# Designing a nanobody against Hamiltosporidium PNO1

The site on PNO1, a pre-rRNA-processing protein from Hamiltosporidium, poses a mixed chemical problem. A helical stretch sets aromatic rings among lysines, beside strands carrying both charged and nonpolar side chains. A binder must cover the greasy surfaces without leaving buried charges unpaired.

Target sequence: MESQEIKSVKIPFYKHNLIKKEWFKIYTPIVNHCYLQLRMNLATHSIDLRATPHTKDLSVLTRVEQYINSIIIGFNPEDIVDMLSDSNIYYDSFNFSEVKTLKNEHLPRAIGRVVGREGKTKKAIELATKTKILVMDSNVHIIGRSEGIEIAKDSICRLIMGSQPGKIYNRLRIISSKLKDKHFGFEIIKNDKN

Starting nanobody: QVQLVESGGGLVQAGDSLRVSCAGSGFDFSSFAMGWFRQAPGKEREFVASITDDDLISYADSVRGRFTISRDNAESMMYLQMNSLKPEDTAVYYCAALEIPEGGGYIPTGEVYWGQGTQVTVSS

Modelled complex:
Amino acid sequence: MESQEIKSVKIPFYKHNLIKKEWFKIYTPIVNHCYLQLRMNLATHSIDLRATPHTKDLSVLTRVEQYINSIIIGFNPEDIVDMLSDSNIYYDSFNFSEVKTLKNEHLPRAIGRVVGREGKTKKAIELATKTKILVMDSNVHIIGRSEGIEIAKDSICRLIMGSQPGKIYNRLRIISSKLKDKHFGFEIIKNDKN
Amino acid sequence: QVQLVESGGGLVQAGDSLRVSCAGSGFDFSSFAMGWFRQAPGKEREFVASITDDDLISYADSVRGRFTISRDNAESMMYLQMNSLKPEDTAVYYCAALEIPEGGGYIPTGEVYWGQGTQVTVSS
């Protein structure tokens, strides 16, 4: 069966050098794992994707599109390359304002709580939930498995609302243990005592 | 035709430095993106570093701050200076070349040119 499906991923003009710089990290896993054709289209400032006869699953075009868009956003390709081969790795995003209305002086404080000193709070969330998180001003971008994304979003939302990092670390330890068990598919308990 | 020849591999102790080189011939060296990949036994070939025709540089996280890539277009040479070597850096190191397309043409994938590789062994 021959299917020639084209997708194009627009590249903001100020990101051209980033894509060029990272081209080996973009090109090689897409070819090796996804068996797609791709080109850098300088006339339209896009990366064009096309299936080949060796492409096994056309849903891969959507994952590759998300991979490239995530690199454009600012994710390190090495941190997210598994999404090309694992259909259970997703991208999600939200803005702080979707959680709480923040005045000017309160917004930087909320960002500071989410990231933590030297990034330690964000890193702890990433490790516990097996996600990768970017905080760009008041925008939060998360890549990981669905269960991990939901736990990470909950943790970040609690920090935005004012919870102390120490309470989040304790909650993450408990939730991570139950998530590893996988025995009963328990929902994350939203006990808002903190 | 396109030829890439690596040299400079060897056996060193952990903490040592080593410089590997890649000589390119049979193509317009200055118009290609050049890179280093490595492959340890039983593992897939992995990206190490790259340098574009206009000197944009990218590193793998595992080597950032320890390795330095450079190129000399006049001599058609690419180099990888490897400092603070660790046993996990042990691998065959491959030179890679990739033409970055210009314009709006559709270019088939899979045309990375590879060298034969040079062995780097780091003993503890």
């Amino acid at each position: 069966m021959e299917s020639q499906e084209i997708k194009s991923v627009k590249i903001p003009f100020y990101k051209h050098n980033l894509i060029k710089k990272e081209w080996f990290k973009i090109y090689t896993p897409i070819v090796n794992h996804c068996y797609l054709q791709l080109r850098m289209n300088l006339a339209t400032h896009s990366i064009d994707l096309r299936a080949t006869p060796h492409t096994k699953d056309l849903s891969v075009l959507t994952r590759v599109e998300q991979y490239i868009n995530s690199i454009i956003i600012g994710f390190n390709p090495e941190d997210i390359v598994d999404m090309l081969s694992d259909s259970n790795i997703y991208y999600d995003s939200f803005n702080f304002s979707e959680v709480k209305t923040l005045k000017n002086e309160h917004l930087p404080r909320a960002i500071g709580r989410v990231v933590g000193r030297e990034g330690k709070t964000k890193k702890a969330i990433e490790l516990a939930t097996k996600t990768k998180i970017l905080v760009m001003d008041s925008n939060v971008h998360i890549i990981g498995r669905s269960e991990g994304i939901e736990i990470a979003k909950d943790s970040i939302c609690r920090l935005i609302m004012g919870s102390q990092p120490g309470k989040i670390y304790n909650r993450l330890r408990i939730i991570s243990s139950k998530l590893k068990d996988k025995h009963f598919g328990f929902e994350i308990i939203k006990n808002d005592k903190n | 035709q396109v030829q890439l020849v690596e040299s400079g591999g060897g056996l060193v102790q952990a903490g040592d430095s080593l410089r590997v080189s890649c000589a390119g011939s049979g193509f317009d060296f200055s118009s290609f993106a050049m890179g280093w990949f490595r492959q340890a036994p039983g593992k897939e070939r992995e990206f190490v570093a790259s340098i574009t025709d206009d000197d944009l540089i990218s590193y793998a996280d595992s080597v950032r701050g320890r390795f330095t890539i450079s190129r000399d277009n006049a001599e058609s040479m690419m180099y990888l200076q490897m400092n603070s070597l660790k046993p996990e850096d042990t691998a065959v190191y491959y030179c890679a070349a990739l033409e970055i397309p210009e314009g709006g043409g559709y270019i088939p994938t899979g045309e990375v040119y590879w060298g034969q590789g040079t062995q780097v062994t780091v003993s503890s």

All structures and binding effects here are computed estimates, which only experiments could confirm. Numbering is sequential along each chain, not an antibody scheme. Mutated residues belong to the nanobody, and the partners they touch belong to the target. The starting sequence is the first lead.

## S58G + P101G + G110Q

S58 in CDR2 rests against K21 and hydrogen-bonds to E22 and K25. In CDR3, P101 grazes M40 and L42, while G110 makes a backbone hydrogen bond to Y27. Predicted affinity is much lower, and the current lead stays. No reliable binding mode emerges, so the cause is uncertain, though losing the serine hydroxyl or loosening CDR3 could contribute.

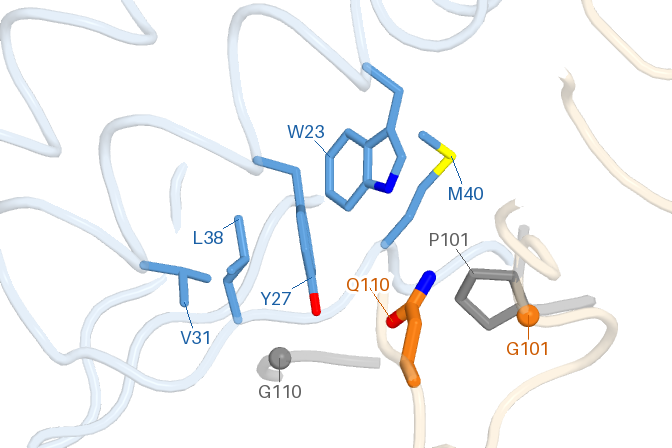
Nanobody G110Q and P101G, overlaid on the earlier pose near target W23, Y27 and M40, with old side chains gray, new ones orange and target residues blue. These views use one predicted model apiece and draw its polar contacts as dashes; only those that persist from model to model count as bonds in the text.

## A33I + I107L

A33 in CDR1 only brushes F24, and I107 in CDR3 lightly touches L38 and R39. This design is expected to be a stronger binder and becomes the current lead. I33 packs against W23 and F24, and L107 reaches Y27. Both plausibly improve nonpolar coverage of the aromatic patch, though their shares cannot be separated.

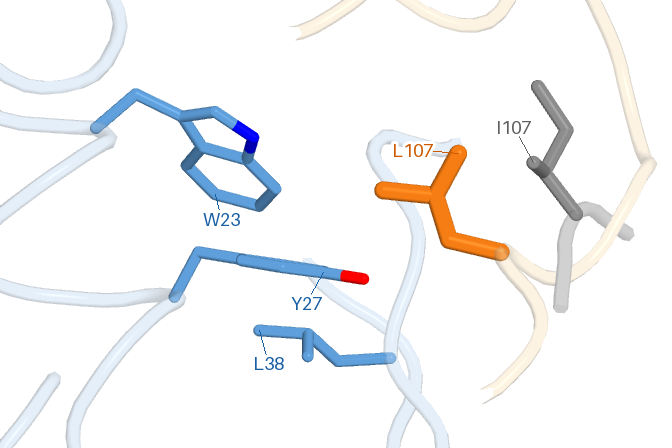
I107L with target W23, Y27 and L38.

## D54F + Y106L

D54 in CDR2 forms a salt bridge with K20, and Y106 in CDR3 lies across Q37, R39, D48 and R50. Predicted affinity is lower, so neither mutation is kept. F54 scarcely meets K20, and L106 contacts just I6 and D48. The missing charge pair, the reduced coverage of the strands, or both may be responsible.

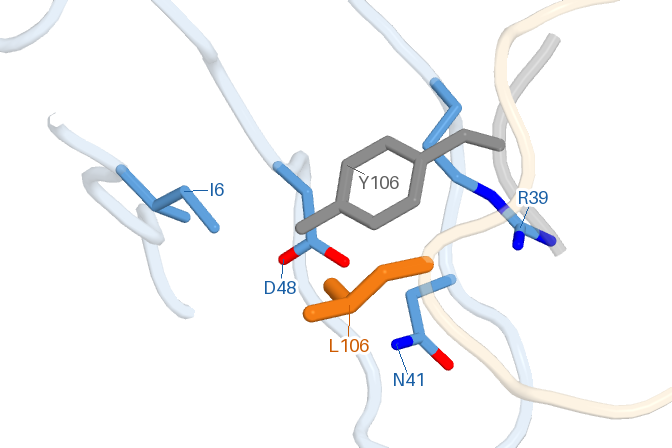
Y106L near target I6, R39 and D48, with the earlier nanobody overlaid on the new pose.

## I100F + G110D

Both CDR3 residues make only glancing contact, I100 with K20 and G110 with Y27 and V31. The pair raises predicted affinity, and both mutations enter the current lead. F100 nestles among H16, I19, K20, W23 and M40, whereas D110 hardly touches Y27. A ring filling that largely nonpolar hollow is the likelier explanation, although neither mutation is tested alone.

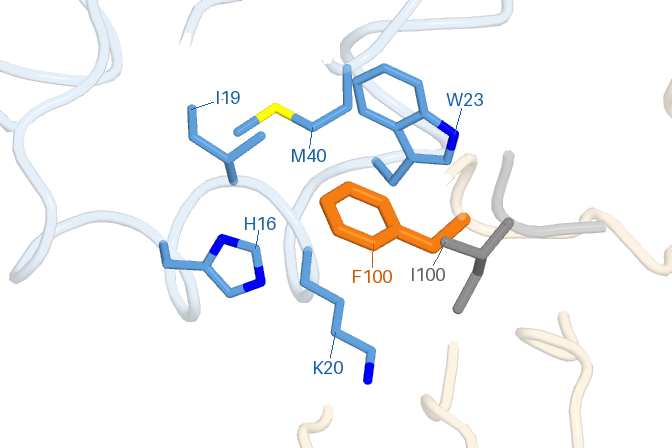
I100F with target H16, I19, K20, W23 and M40.

## E102M + Y106R

In CDR3, E102 leans on L42, and Y106 now spans Q37, L38, R39, D48, L49 and R50. Predicted affinity is about the same, and the lead is unchanged. M102 only skims L42, and R106 finds no stable partner. Nanobody P101 gains contact with L42 and D110 a backbone hydrogen bond to Y27, but the contacts do not really explain why losing the tyrosine is tolerated.

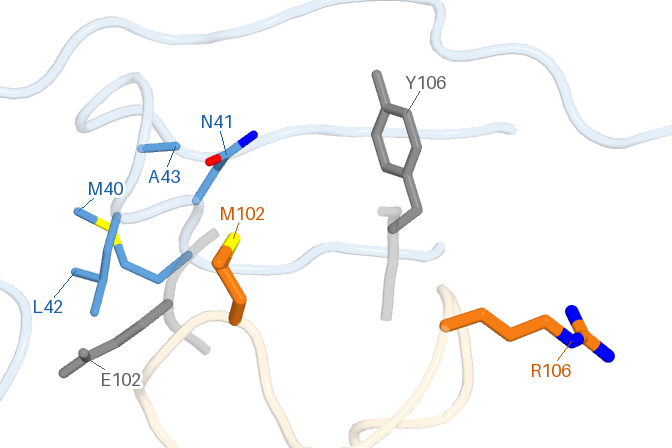
Y106R and E102M near target M40, N41 and L42, with the earlier nanobody overlaid on the new pose.

## Y59W + E102S

Y59 in CDR2 hydrogen-bonds to K25 through its backbone, and E102 sits against L42. The design is expected to bind about as well as the current lead and is set aside. W59 keeps the bond, which needs no particular side chain, while S102 brushes R39, M40 and L42. Neither original side chain appears critical.

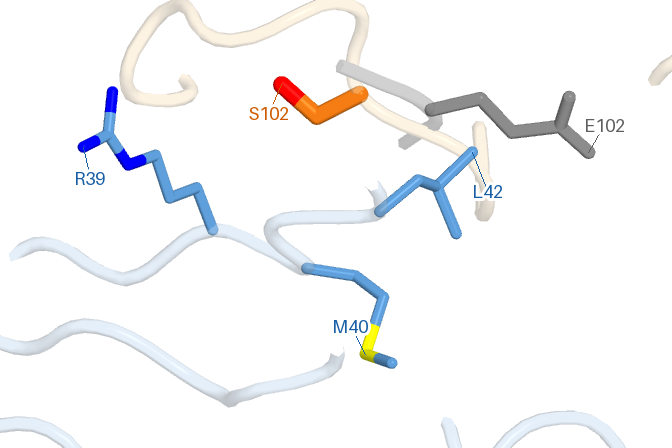
E102S with target R39, M40 and L42.

## T109P + E111S

In CDR3, T109 contacts V31, while E111 lies against Y27 and makes a backbone hydrogen bond to it. Predicted affinity is essentially unchanged, and the lead stays. P109 just reaches Q37, and S111 retains the backbone bond without the packing. Nanobody P108 loses its own bond to Y27, suggesting that this stretch tolerates some rearrangement.

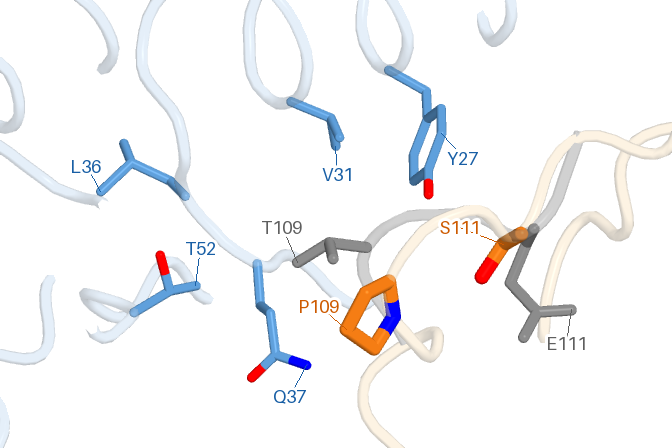
T109P and E111S near target Y27, V31 and Q37.

## D54E + Y106V + E111Y

D54 pairs with K20, Y106 covers the strands from Q37 to R50, and E111 contacts Y27. The result is expected to be a far weaker binder and is dropped. With no dependable pose, the loss cannot be assigned to the longer acid, the small branched valine or the added ring.

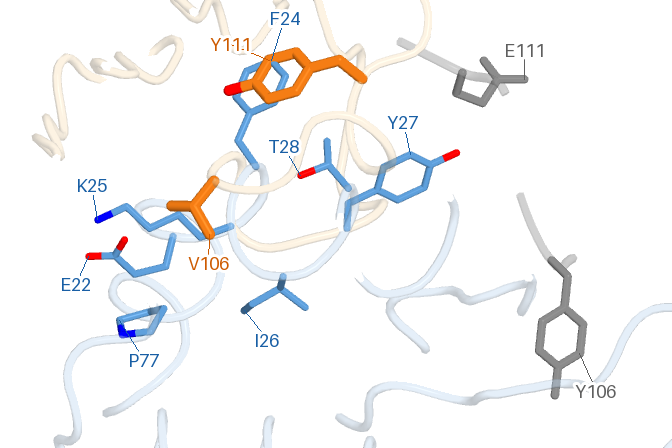
Y106V and E111Y overlaid on the earlier pose, with target residues including F24, K25 and Y27.

## L98W + G103A

L98 in CDR3 fits among W23, F24 and Y27, while G103 has no lasting contact. Predicted affinity falls sharply, leaving the lead in place. W98 retains only F24, and A103 grazes N41, L42 and A43. Nanobody I33 and S50 also lose their aromatic contacts, so the bulky indole may be prying the central interface apart.

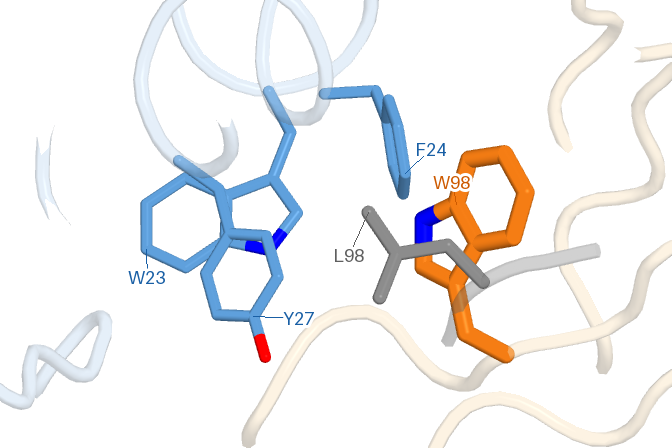
L98W with target W23, F24 and Y27.

## Y106W + P108G + T109P

Along CDR3, Y106 covers the strands, P108 makes a backbone hydrogen bond to Y27, and T109 touches V31. Predicted affinity is higher, and all three mutations pass into the current lead. W106 keeps every partner of the tyrosine and adds I6, while G108 and P109 preserve the Y27 and V31 contacts. The broader ring may suit this surface, or the relocated proline may shape the loop better. T109P brought no predicted gain alongside E111S, but its role here is unresolved.

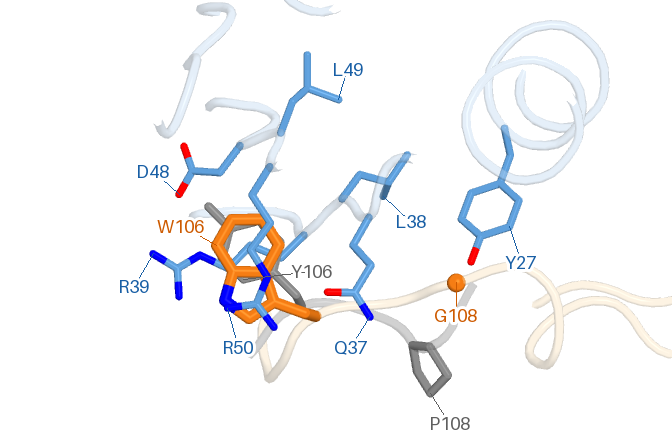
Y106W and P108G with target Y27, Q37, L38, R39, D48, L49 and R50.

## G35D + S58A

G35 in CDR1 lies at the edge of F24, and S58 hydrogen-bonds to E22 and K25. This design is expected to be a much weaker binder and is not kept. D35 presses against F24, which loses contact with nanobody F47 and S50. A58 touches K21 but lacks the hydroxyl bonds. Burying a carboxylate beside a nonpolar ring is probably costly, and the lost bonds may add to the penalty.

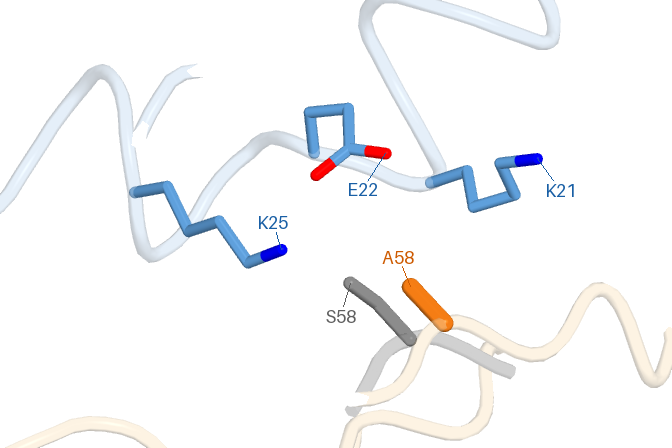
S58A with target K21, E22 and K25.

## T52E + D53Q + A97M

In CDR2, T52 rests on K20 and D53 forms a salt bridge with it. A97 in CDR3 barely reaches F24. Predicted affinity drops, and the current lead holds. E52 makes a new salt bridge to K20, Q53 nearly loses touch with it, and M97 gains no packing. The relocated charge may be a poor substitute, though the larger methionine could also contribute.

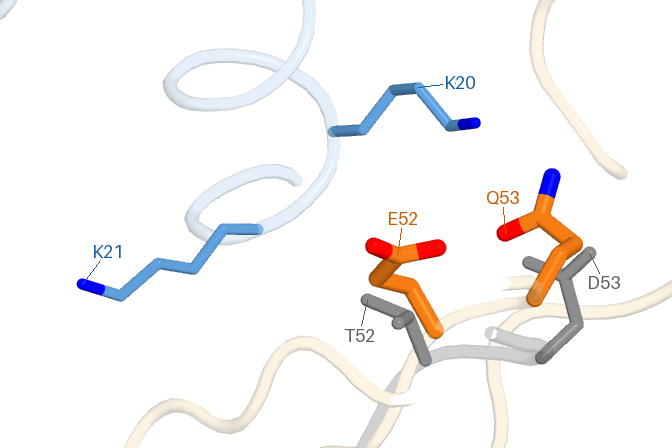
T52E and D53Q with target K20 and K21.

## I33L + D54Y + S58K

I33 packs against W23 and F24, D54 pairs with K20, and S58 bonds to E22 and K25. A weaker binder is expected, so the lead stays. L33 trades F24 for K20, and Y54 loses the salt bridge. K58 gains a salt bridge to E22 and a hydrogen bond to N76, but nanobody Y59 no longer bonds to K25. The new polar contacts apparently fail to offset the losses.

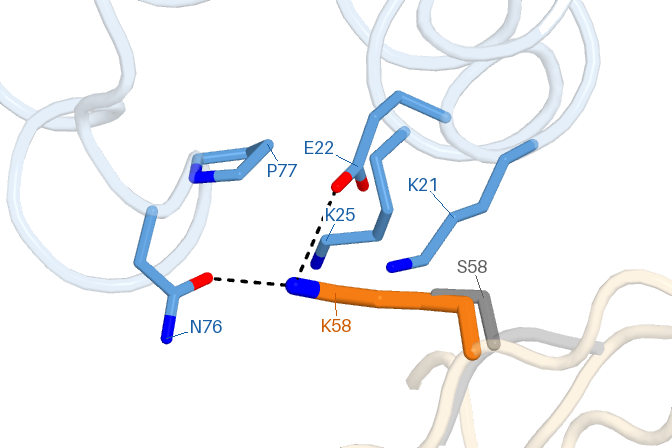
S58K with target K21, E22, K25 and N76.

## E102R + G105V

In CDR3, E102 now only skims L42, and G105 brushes L38 and R39. Predicted affinity holds level, and neither mutation is carried forward. R102 and V105 make the same faint contacts. Tolerance of a charge reversal suggests that position 102 is mostly exposed to solvent.

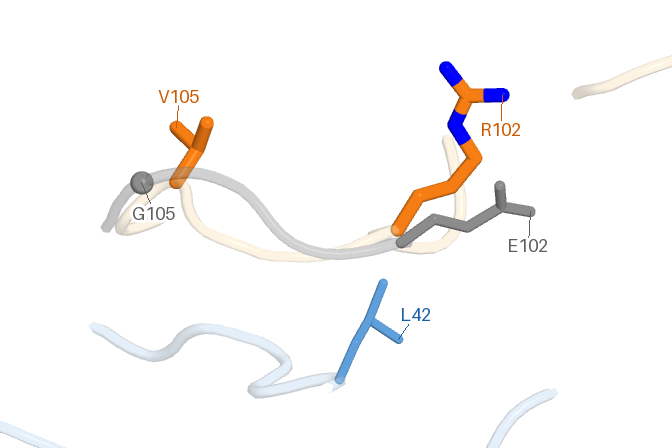
G105V and E102R with target L42.

## S50F + G103F + W106Q

S50 in CDR2 sits against F24. In CDR3, G103 grazes M40 and L42, and W106 covers the strands and I6. Predicted affinity is far lower, and the design is discarded. The nanobody adopts a different pose, with F50 against target P108 and I111, F103 against Y169, and Q106 without a steady partner. Crowding at F24, perhaps combined with loss of the indole, may disfavor the original site.

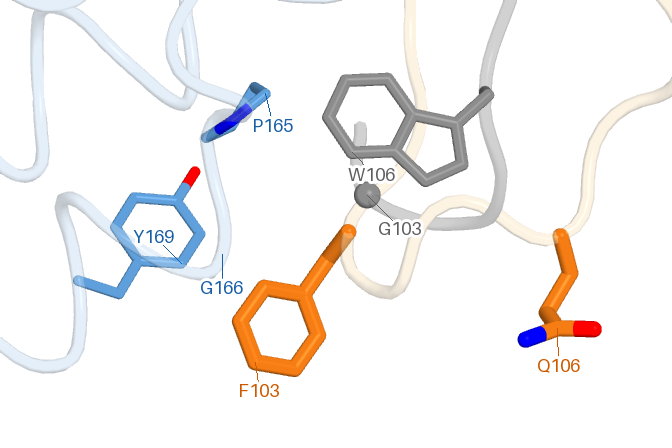
W106Q and G103F near target P165, G166 and Y169, with the earlier nanobody overlaid on the new pose.

## What this target wants from a binder

The best design carries A33I + I100F + Y106W + I107L + P108G + T109P + G110D. It is expected to be a much stronger binder than the starting nanobody, and its interface is predicted with confidence.

Final nanobody: QVQLVESGGGLVQAGDSLRVSCAGSGFDFSSFIMGWFRQAPGKEREFVASITDDDLISYADSVRGRFTISRDNAESMMYLQMNSLKPEDTAVYYCAALEFPEGGGWLGPDEVYWGQGTQVTVSS

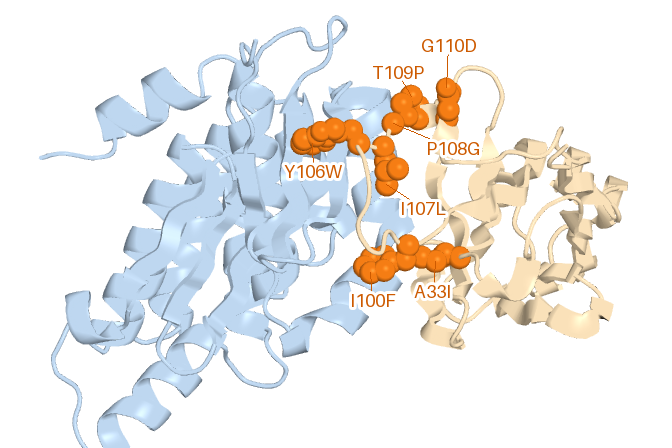
The final complex, with the target pale blue, the nanobody pale orange and side chains that differ from the start as orange spheres.

The predictions favor close nonpolar packing around target W23, F24 and Y27. Nanobody I33, L98 and L107 supply medium-sized aliphatic side chains, framework F37 and F47 flank F24, and G35 and S50 stay small. An aromatic ring at nanobody position 100 suits the hollow by target H16, I19, W23 and M40. Tryptophan at 106 covers the strands well, although one design tolerates arginine there.

At the polar rim, the predictions favor keeping nanobody D53 and D54 against target K20, and the S58 hydroxyl by target E22 and K25. Nanobody position 102 accepts varied side chains, and position 59 contributes through its backbone.

The changes to avoid are extra bulk at nanobody positions 50 or 98, charge at 35, and removal of the CDR2 aspartates or S58. Each appears only in designs with lower predicted affinity, but always alongside other mutations, so the individual costs remain inferences.